Mutating a nanobody against a histidine kinase domain

The target is a signal transduction histidine kinase dimerisation/phosphoacceptor domain-containing protein from Katanobacteria.

Target sequence, possibly one domain of the protein: MSDINIKKIRDLLHNVNSPITTIMGYSELIQRKYTEGNINDPEKVIDWIKAIHGETLRIRDYVKDISEEVSEIKEE

Starting nanobody, numbered sequentially along the chain: QVQLQESGGGLVQAGGSLRLSCTYSGQTSSIVLTGWFRQAPGKERETVATITASSSFTQYADAVKGRFTISRDNAKDTVYLEMNSLKPEDTAVYYCASRDEDSPGPTFSNWGQGTQVTVSS

Backbone model:
């Protein structure tokens, strides 16, 4: 087991929190706007969904990198 | 448009504490995310902590986790960064920033002018 690989995995896991924060922020915005009847521009809603989707892709990339680091750990 | 103003920076000895404040004005109901960032001389600006507008989720850089706390007071339109156990490597200009409903890109679009934090050994 490599201490370097464990540190890389911890760093990647911590990096996932940033896109989660963005996803939560924009999903809460959409819910608030809908609940208040304040959706006046559908193009803005699409932009907010694109931001969420983009951050989901960042999470996918971090998960892929984590999987690659885990596969390098020798099972002993 | 949201305007941001930082305060609370200063000189502090290692192991000490500071509390930074960032007051929002303008269309503050449009804020989606807020955060604190820092830039040390010769280094790139880095994320310190972010928080959702409802305070439902927070994120911290590894270097500050367990020592810094981000929080919001929506009644005062203010976000705070409580910094404890300060180290010389925390020395930087600290910026607050926001992303609002009209800036859904990957970066924060509204920035304060910054406040200096200097941690002496």
């Amino acid at each position: 087991m490599s201490d370097i690989n464990i540190k890389k995995i911890r760093d990647l896991l911590h990096n996932v929190n940033s896109p989660i924060t963005t996803i939560m922020g924009y999903s809460e915005l959409i819910q608030r706007k809908y609940t208040e009847g304040n959706i006046n521009d559908p193009e803005k809603v699409i932009d907010w969904i694109k931001a969420i989707h983009g951050e989901t892709l960042r999470i996918r990339d971090y998960v892929k990198d984590i999987s690659e680091e885990v596969s390098e750990i020798k099972e002993e | 448009q949201v305007q941001l103003q930082e305060s609370g920076g200063g000189l502090v000895q290692a192991g000490g504490s500071l509390r930074l404040s960032c007051t929002y004005s303008g269309q503050t109901s449009s804020i989606v995310l807020t955060g604190w960032f820092r830039q040390a001389p010769g280094k790139e600006r880095e994320t310190v902590a972010t928080i959702t507008a409802s305070s439902s989720f927070t994120q911290y850089a590894d270097a500050v986790k367990g020592r810094f706390t981000i929080s919001r007071d929506n009644a005062k339109d203010t976000v705070y960064l409580e910094m404890n156990s300060l180290k010389p490597e925390d020395t930087a200009v600290y910026y607050c920033a926001s992303r609002d409903e009209d800036s859904p890109g990957p970066t924060f679009s509204n920035w304060g002018q910054g406040t200096q934090v200097t941690v002496s050994s």

All structures and binding effects described here are predicted by computation, not measured in a laboratory.

The first mutant, S103Y, replaces a CDR3 serine that makes a backbone hydrogen bond with target Tyr26. Its predicted grip on the target is no tighter or looser than before. The tyrosine lies against target Asp47, Lys50 and Ala51, but binder Leu33 and Arg99 lose touch with target Thr22, so gains and losses may cancel. The starting design remains the parent sequence.

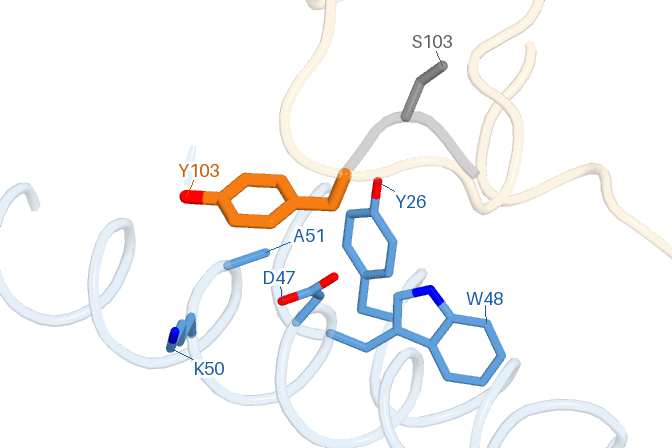
S103Y near target Tyr26, Asp47, Lys50 and Ala51, with the old side chain gray, the new one orange and target residues blue. Dashes in these pictures mark polar contacts in a single prediction; a bond that most other predictions lack is treated as absent in the text.

Binder Glu101, also in CDR3, rests on target Leu29 and Trp48, makes a backbone hydrogen bond with Trp48, and forms salt bridges with Lys33 and Lys44. If we introduce E101L, we see looser predicted binding. The mutant cannot be placed reliably on the target and is discarded. Leucine could suit the hydrophobic neighbors, but it offers the lysines no opposite charge.

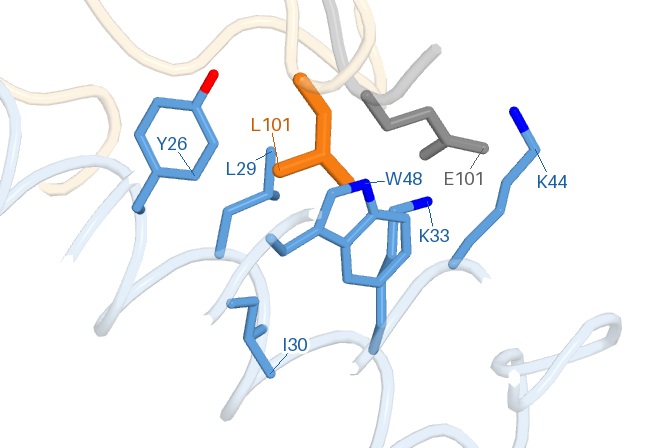
E101L near target Leu29, Lys33, Lys44 and Trp48.

S54D and S56G together replace CDR2 serines that each hydrogen-bond to target Glu28. The predicted result is an improvement, and this mutant becomes the parent sequence. Binder Asp54 forms a salt bridge with target Arg32, while Gly56 makes no lasting contact. Binder Thr52 now bonds to Glu28, and binder Thr50 to target Thr21. The new charge pair may help, as may glycine's freedom to bend the loop, but neither mutation is tested alone.

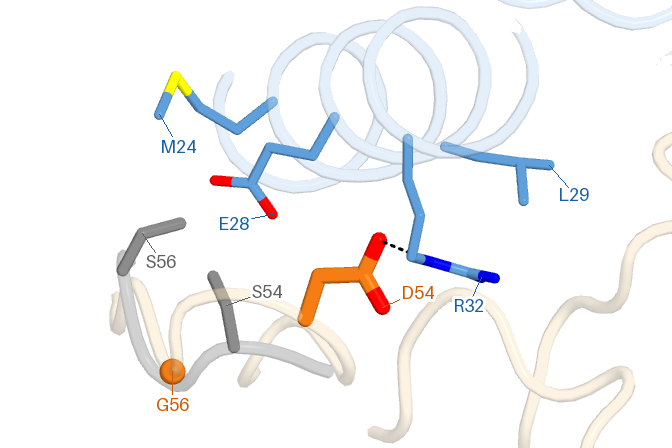
S54D and S56G near target Glu28 and Arg32.

I51L alters a CDR2 isoleucine that only grazes target Thr21. With it installed, the nanobody is predicted to be an equivalent binder. Leucine is just as marginal a contact, which probably explains the indifference. The parent sequence stays.

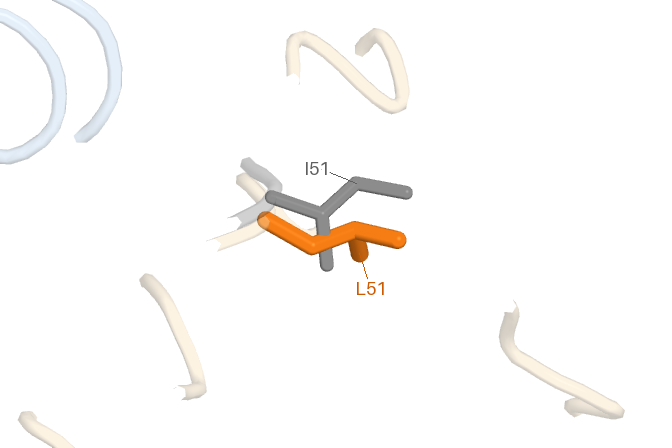
I51L, with no target residue near enough to draw.

E101G removes the binder glutamate's side chain, which in this parent sequence lies against target Leu29 and Trp48 and pairs with Arg32 and Lys33. Modelled binding drops. Glycine keeps the backbone hydrogen bond to Trp48 but gives up the packing and salt bridges, and binder Thr50 and Thr52 also lose contacts. These losses plausibly account for the decline, and Glu101 is retained.

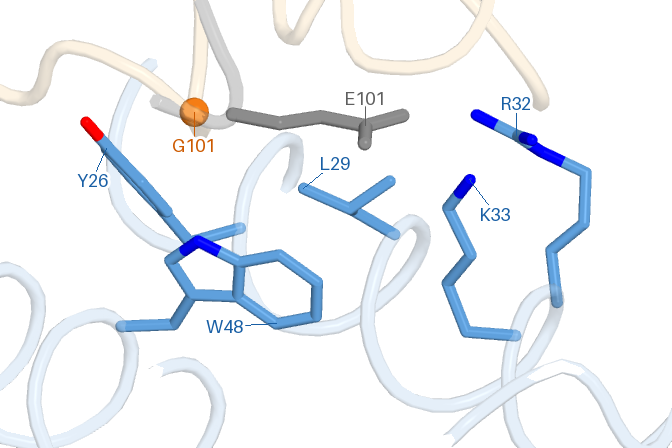
E101G near target Leu29, Arg32, Lys33 and Trp48.

The next mutant combines T52Y and D100V. Binder Thr52 sits against target Met24 and Gly25 and hydrogen-bonds to Glu28, while binder Asp100 makes a backbone hydrogen bond with target Tyr26. The predicted grip is far looser than before, and both mutations are dropped. No dependable binding arrangement emerges. Tyrosine may be too bulky so close to the target helix, although valine could equally have disturbed CDR3.

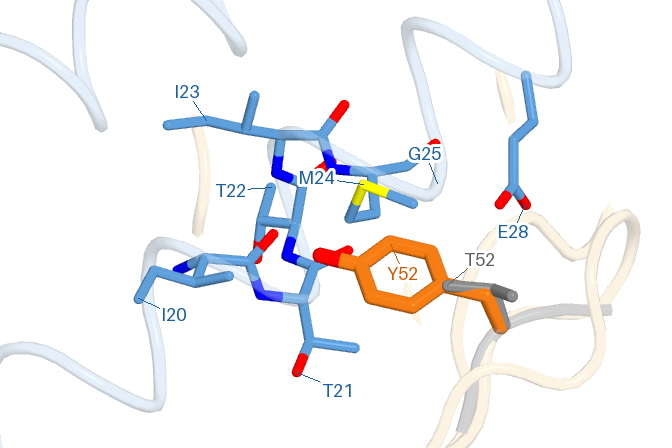
T52Y, overlaid on the parent sequence's pose, near target Met24, Gly25 and Glu28.

Binder Pro104 in CDR3 nestles against target Tyr26, Asp47 and Trp48. If we introduce P104S, computed binding loosens. Serine finds no stable partner, and binder Glu101 loses its salt bridge to target Arg32. Proline probably both stiffens the loop and supplies a nonpolar surface for the aromatic rings, so it stays.

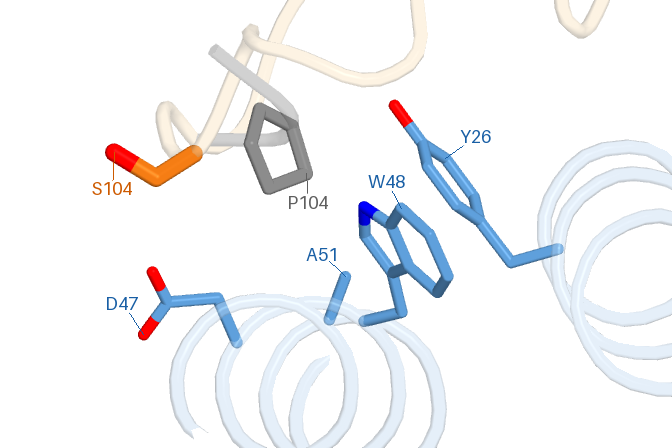
P104S near target Tyr26, Asp47 and Trp48.

I51V shortens the binder isoleucine that brushes target Thr21. In summary, the prediction is a neutral change, and it is not kept. Valine makes the same glancing contact, again suggesting that this side chain contributes little to the interface.

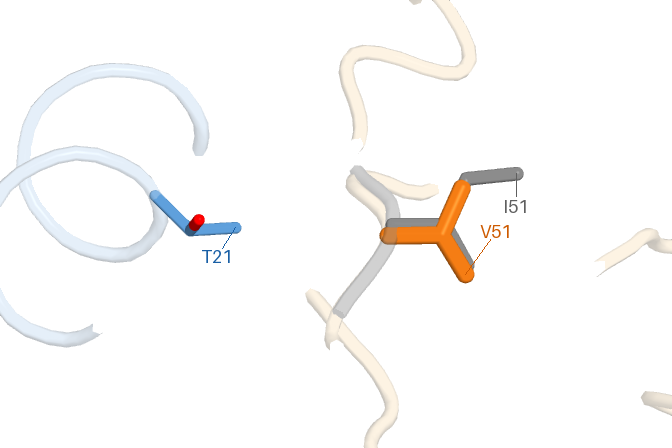
I51V near target Thr21.

D54T and P104L together replace the binder aspartate paired with target Arg32 and the proline lying against target Tyr26, Asp47 and Trp48. With both installed, the nanobody is expected to be an inferior binder, so neither is adopted. Thr54 touches target Glu28 and offers Arg32 a hydrogen bond in place of the salt bridge, while Leu104 reaches only Asp47. The loss of aromatic contacts echoes P104S, though the blame cannot be divided.

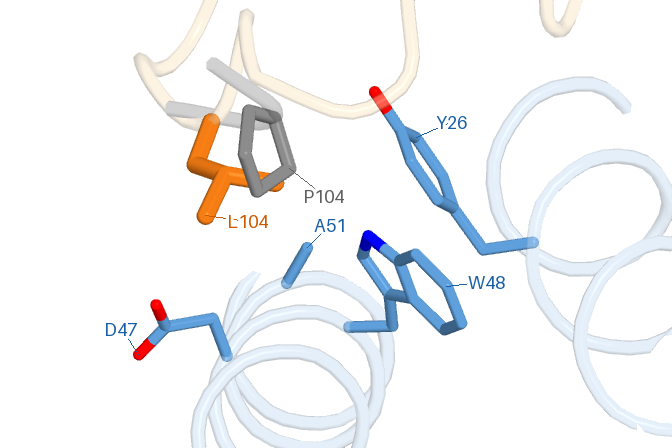
P104L near target Tyr26, Asp47 and Trp48.

F57L and E101V are tried together. Binder Phe57 in CDR2 covers target Ile20, Thr21 and Met24, and binder Glu101 still contacts target Leu29, Arg32, Lys33 and Trp48. Modelled binding drops sharply, and the pair is rejected. The mutant has no trustworthy position on the target. Losing the glutamate has already proved costly in this parent sequence, and a smaller residue over the hydrophobic patch may add to the damage.

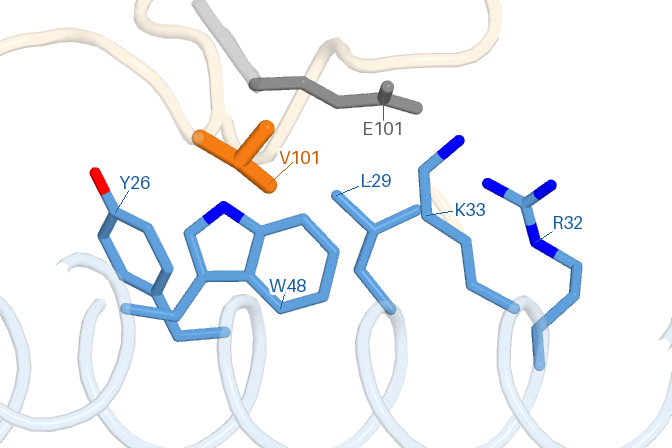
E101V near target Leu29, Arg32, Lys33 and Trp48.

L33V shortens a CDR1 leucine resting on target Thr21 and Thr22, and the accompanying D54R reverses the charge facing target Arg32. The mutant's predicted grip is about the same as before. Val33 touches only Thr21, and Arg54 lies against Arg32 despite their like charges. The contacts do not explain this tolerance, but it suggests that the salt bridge from position 54 is not essential. The parent sequence is unchanged.

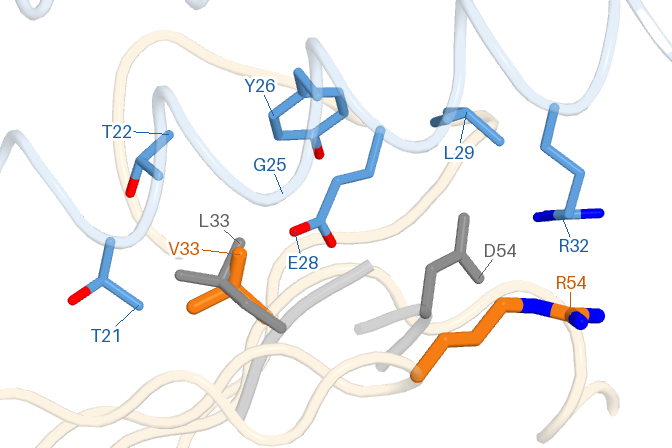
L33V and D54R near target Thr21, Thr22 and Arg32.

Binder Gln59 in CDR2 leans on target Asn17. If we introduce Q59H, we see looser predicted binding, so glutamine stays. Histidine touches both Asn17 and Ser18, but binder Thr50 loses target Thr21 and binder Thr52 loses target Met24. The rigid ring may shift CDR2 against the helix.

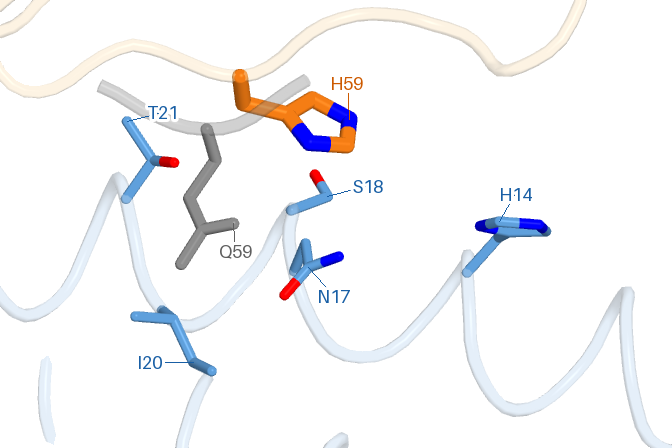
Q59H near target Asn17 and Ser18.

S55T adds a methyl group to a CDR2 serine that hydrogen-bonds to target Glu28. The computed result is a neutral change, which is not carried forward. Threonine keeps the bond and adds some packing against Glu28, so the shared hydroxyl is probably the useful feature.

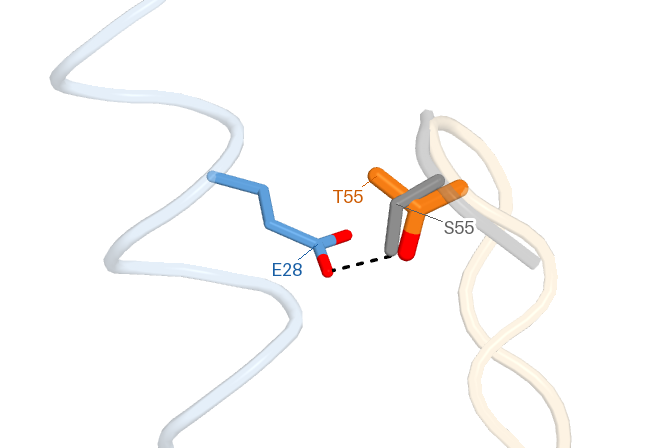
S55T near target Glu28.

T50H replaces a CDR2 threonine that touches and hydrogen-bonds to target Thr21. With it installed, the nanobody is predicted to be an equivalent binder. Histidine lies against target Ser18 and Thr21, perhaps making up for the lost bond and for binder Phe57 leaving target Ile20. The parent sequence keeps its threonine.

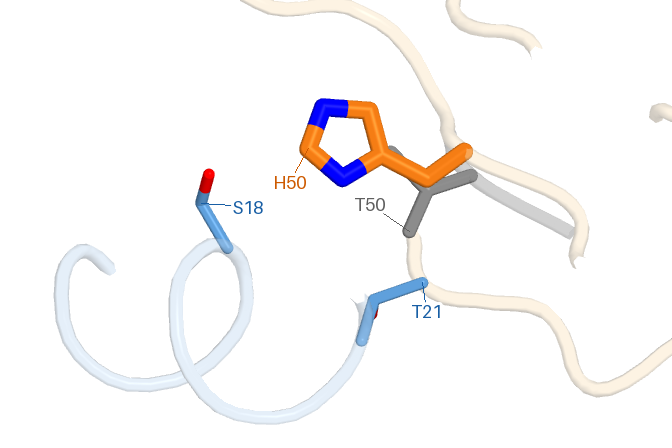
T50H near target Ser18 and Thr21.

R99I replaces a CDR3 arginine that hydrogen-bonds to target Thr22, rests on Tyr26 and forms a salt bridge with Glu55. Modelled binding rises, and this mutant becomes the parent sequence. Isoleucine keeps only the Tyr26 contact, and the nanobody shifts on the target. In CDR1, Ser29 and Ile31 gain backbone hydrogen bonds with target Arg32, and Val32 regains contact with target Leu29. A compact nonpolar side chain may allow a fit worth more than the polar contacts it sacrifices.

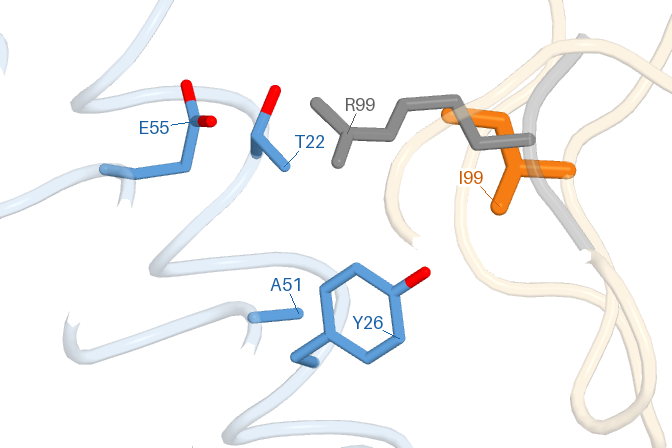
R99I near target Thr22, Tyr26 and Glu55.

E101G is now made in the new parent sequence, where the glutamate lies against target Leu29 and Trp48 and pairs with Lys33 and Lys44. The predicted grip is no tighter or looser than before. Glycine again keeps only the backbone bond to Trp48, but this time binder Ser30 bonds to target Lys33 and binder Pro106 meets target Tyr26. These contacts may compensate, illustrating how a mutation's cost can depend on its background. Glu101 is retained.

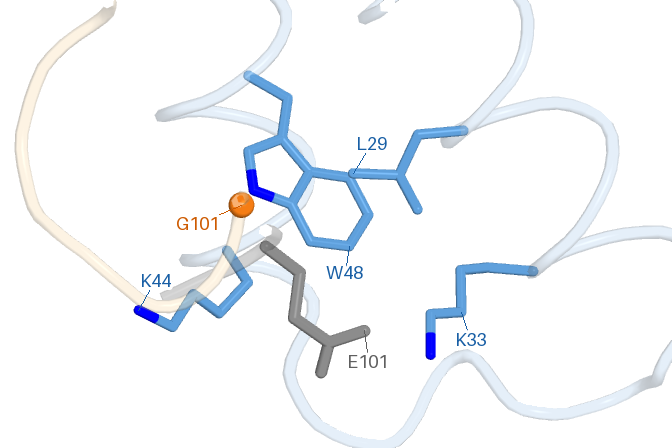
E101G near target Leu29, Lys33, Lys44 and Trp48.

Binder Ala53 in CDR2 only skims target Glu28 and Arg32. If we introduce A53M, we see tighter predicted binding, and the mutant becomes the parent sequence. Met53 makes a backbone hydrogen bond with Glu28. That bond does not need a methionine side chain, so the benefit may come indirectly from how the loop sits.

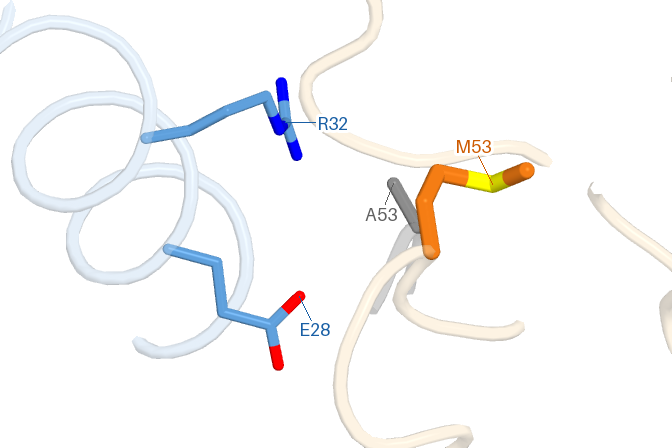
A53M near target Glu28 and Arg32.

T34I changes a CDR1 threonine that has no persistent contact with the target. The prediction is a neutral change, and it is not kept. Isoleucine also stays clear of the target, and although binder Val32 loses touch with target Leu29, that appears to cost little.

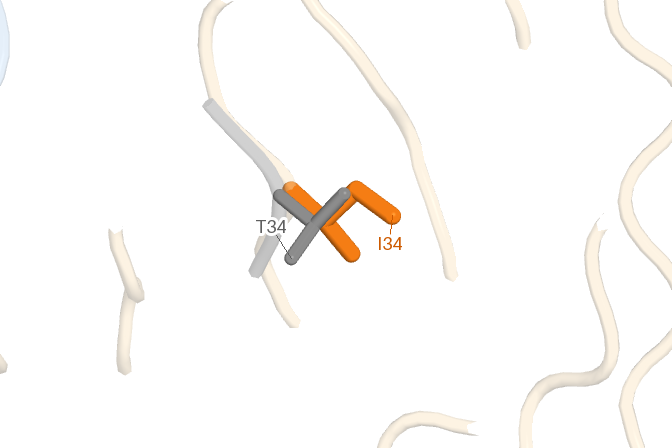
T34I, with no target residue near enough to draw.

The best design carries A53M, S54D, S56G and R99I. It is predicted to bind far better than the starting nanobody, with moderate confidence in the modelled interface.

Final sequence: QVQLQESGGGLVQAGGSLRLSCTYSGQTSSIVLTGWFRQAPGKERETVATITMDSGFTQYADAVKGRFTISRDNAKDTVYLEMNSLKPEDTAVYYCASIDEDSPGPTFSNWGQGTQVTVSS

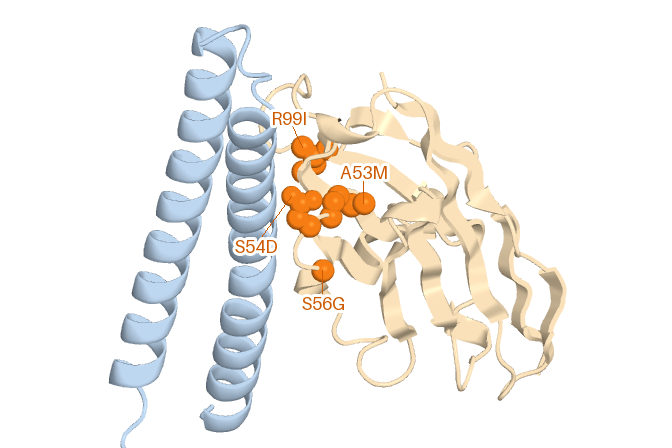
The final complex, with the target pale blue, the binder pale orange and the side chains that differ from the start as orange spheres.

The predictions favor a binder that covers the target's helical face with nonpolar side chains and meets its charged residues with polar groups. Binder Phe57 and Thr52 cover the patch around target Thr21 and Met24, while Val32 lies against Gly25, Tyr26 and Leu29. At position 99, isoleucine is preferred to arginine. Target Glu28 takes hydrogen bonds from binder Thr52, Ser55 and the backbone of Met53. Target Arg32 engages the CDR1 backbone and binder Asp54, which is favored together with Gly56, although its charge seems dispensable.

In CDR3, glutamate is the safest choice at position 101, where it touches target Leu29 and Trp48 and joins binder Asp102 in answering the target's lysines. Glycine there is tolerated only after R99I. Proline is favored at 104 before that mutation, although it is no longer a steady contact in the final design. The predictions argue against leucine at 101, serine at 104 and histidine at 59, and against the pairs T52Y with D100V, F57L with E101V, and D54T with P104L. The substitutions tried at the marginal positions 34 and 51 offer no predicted gain.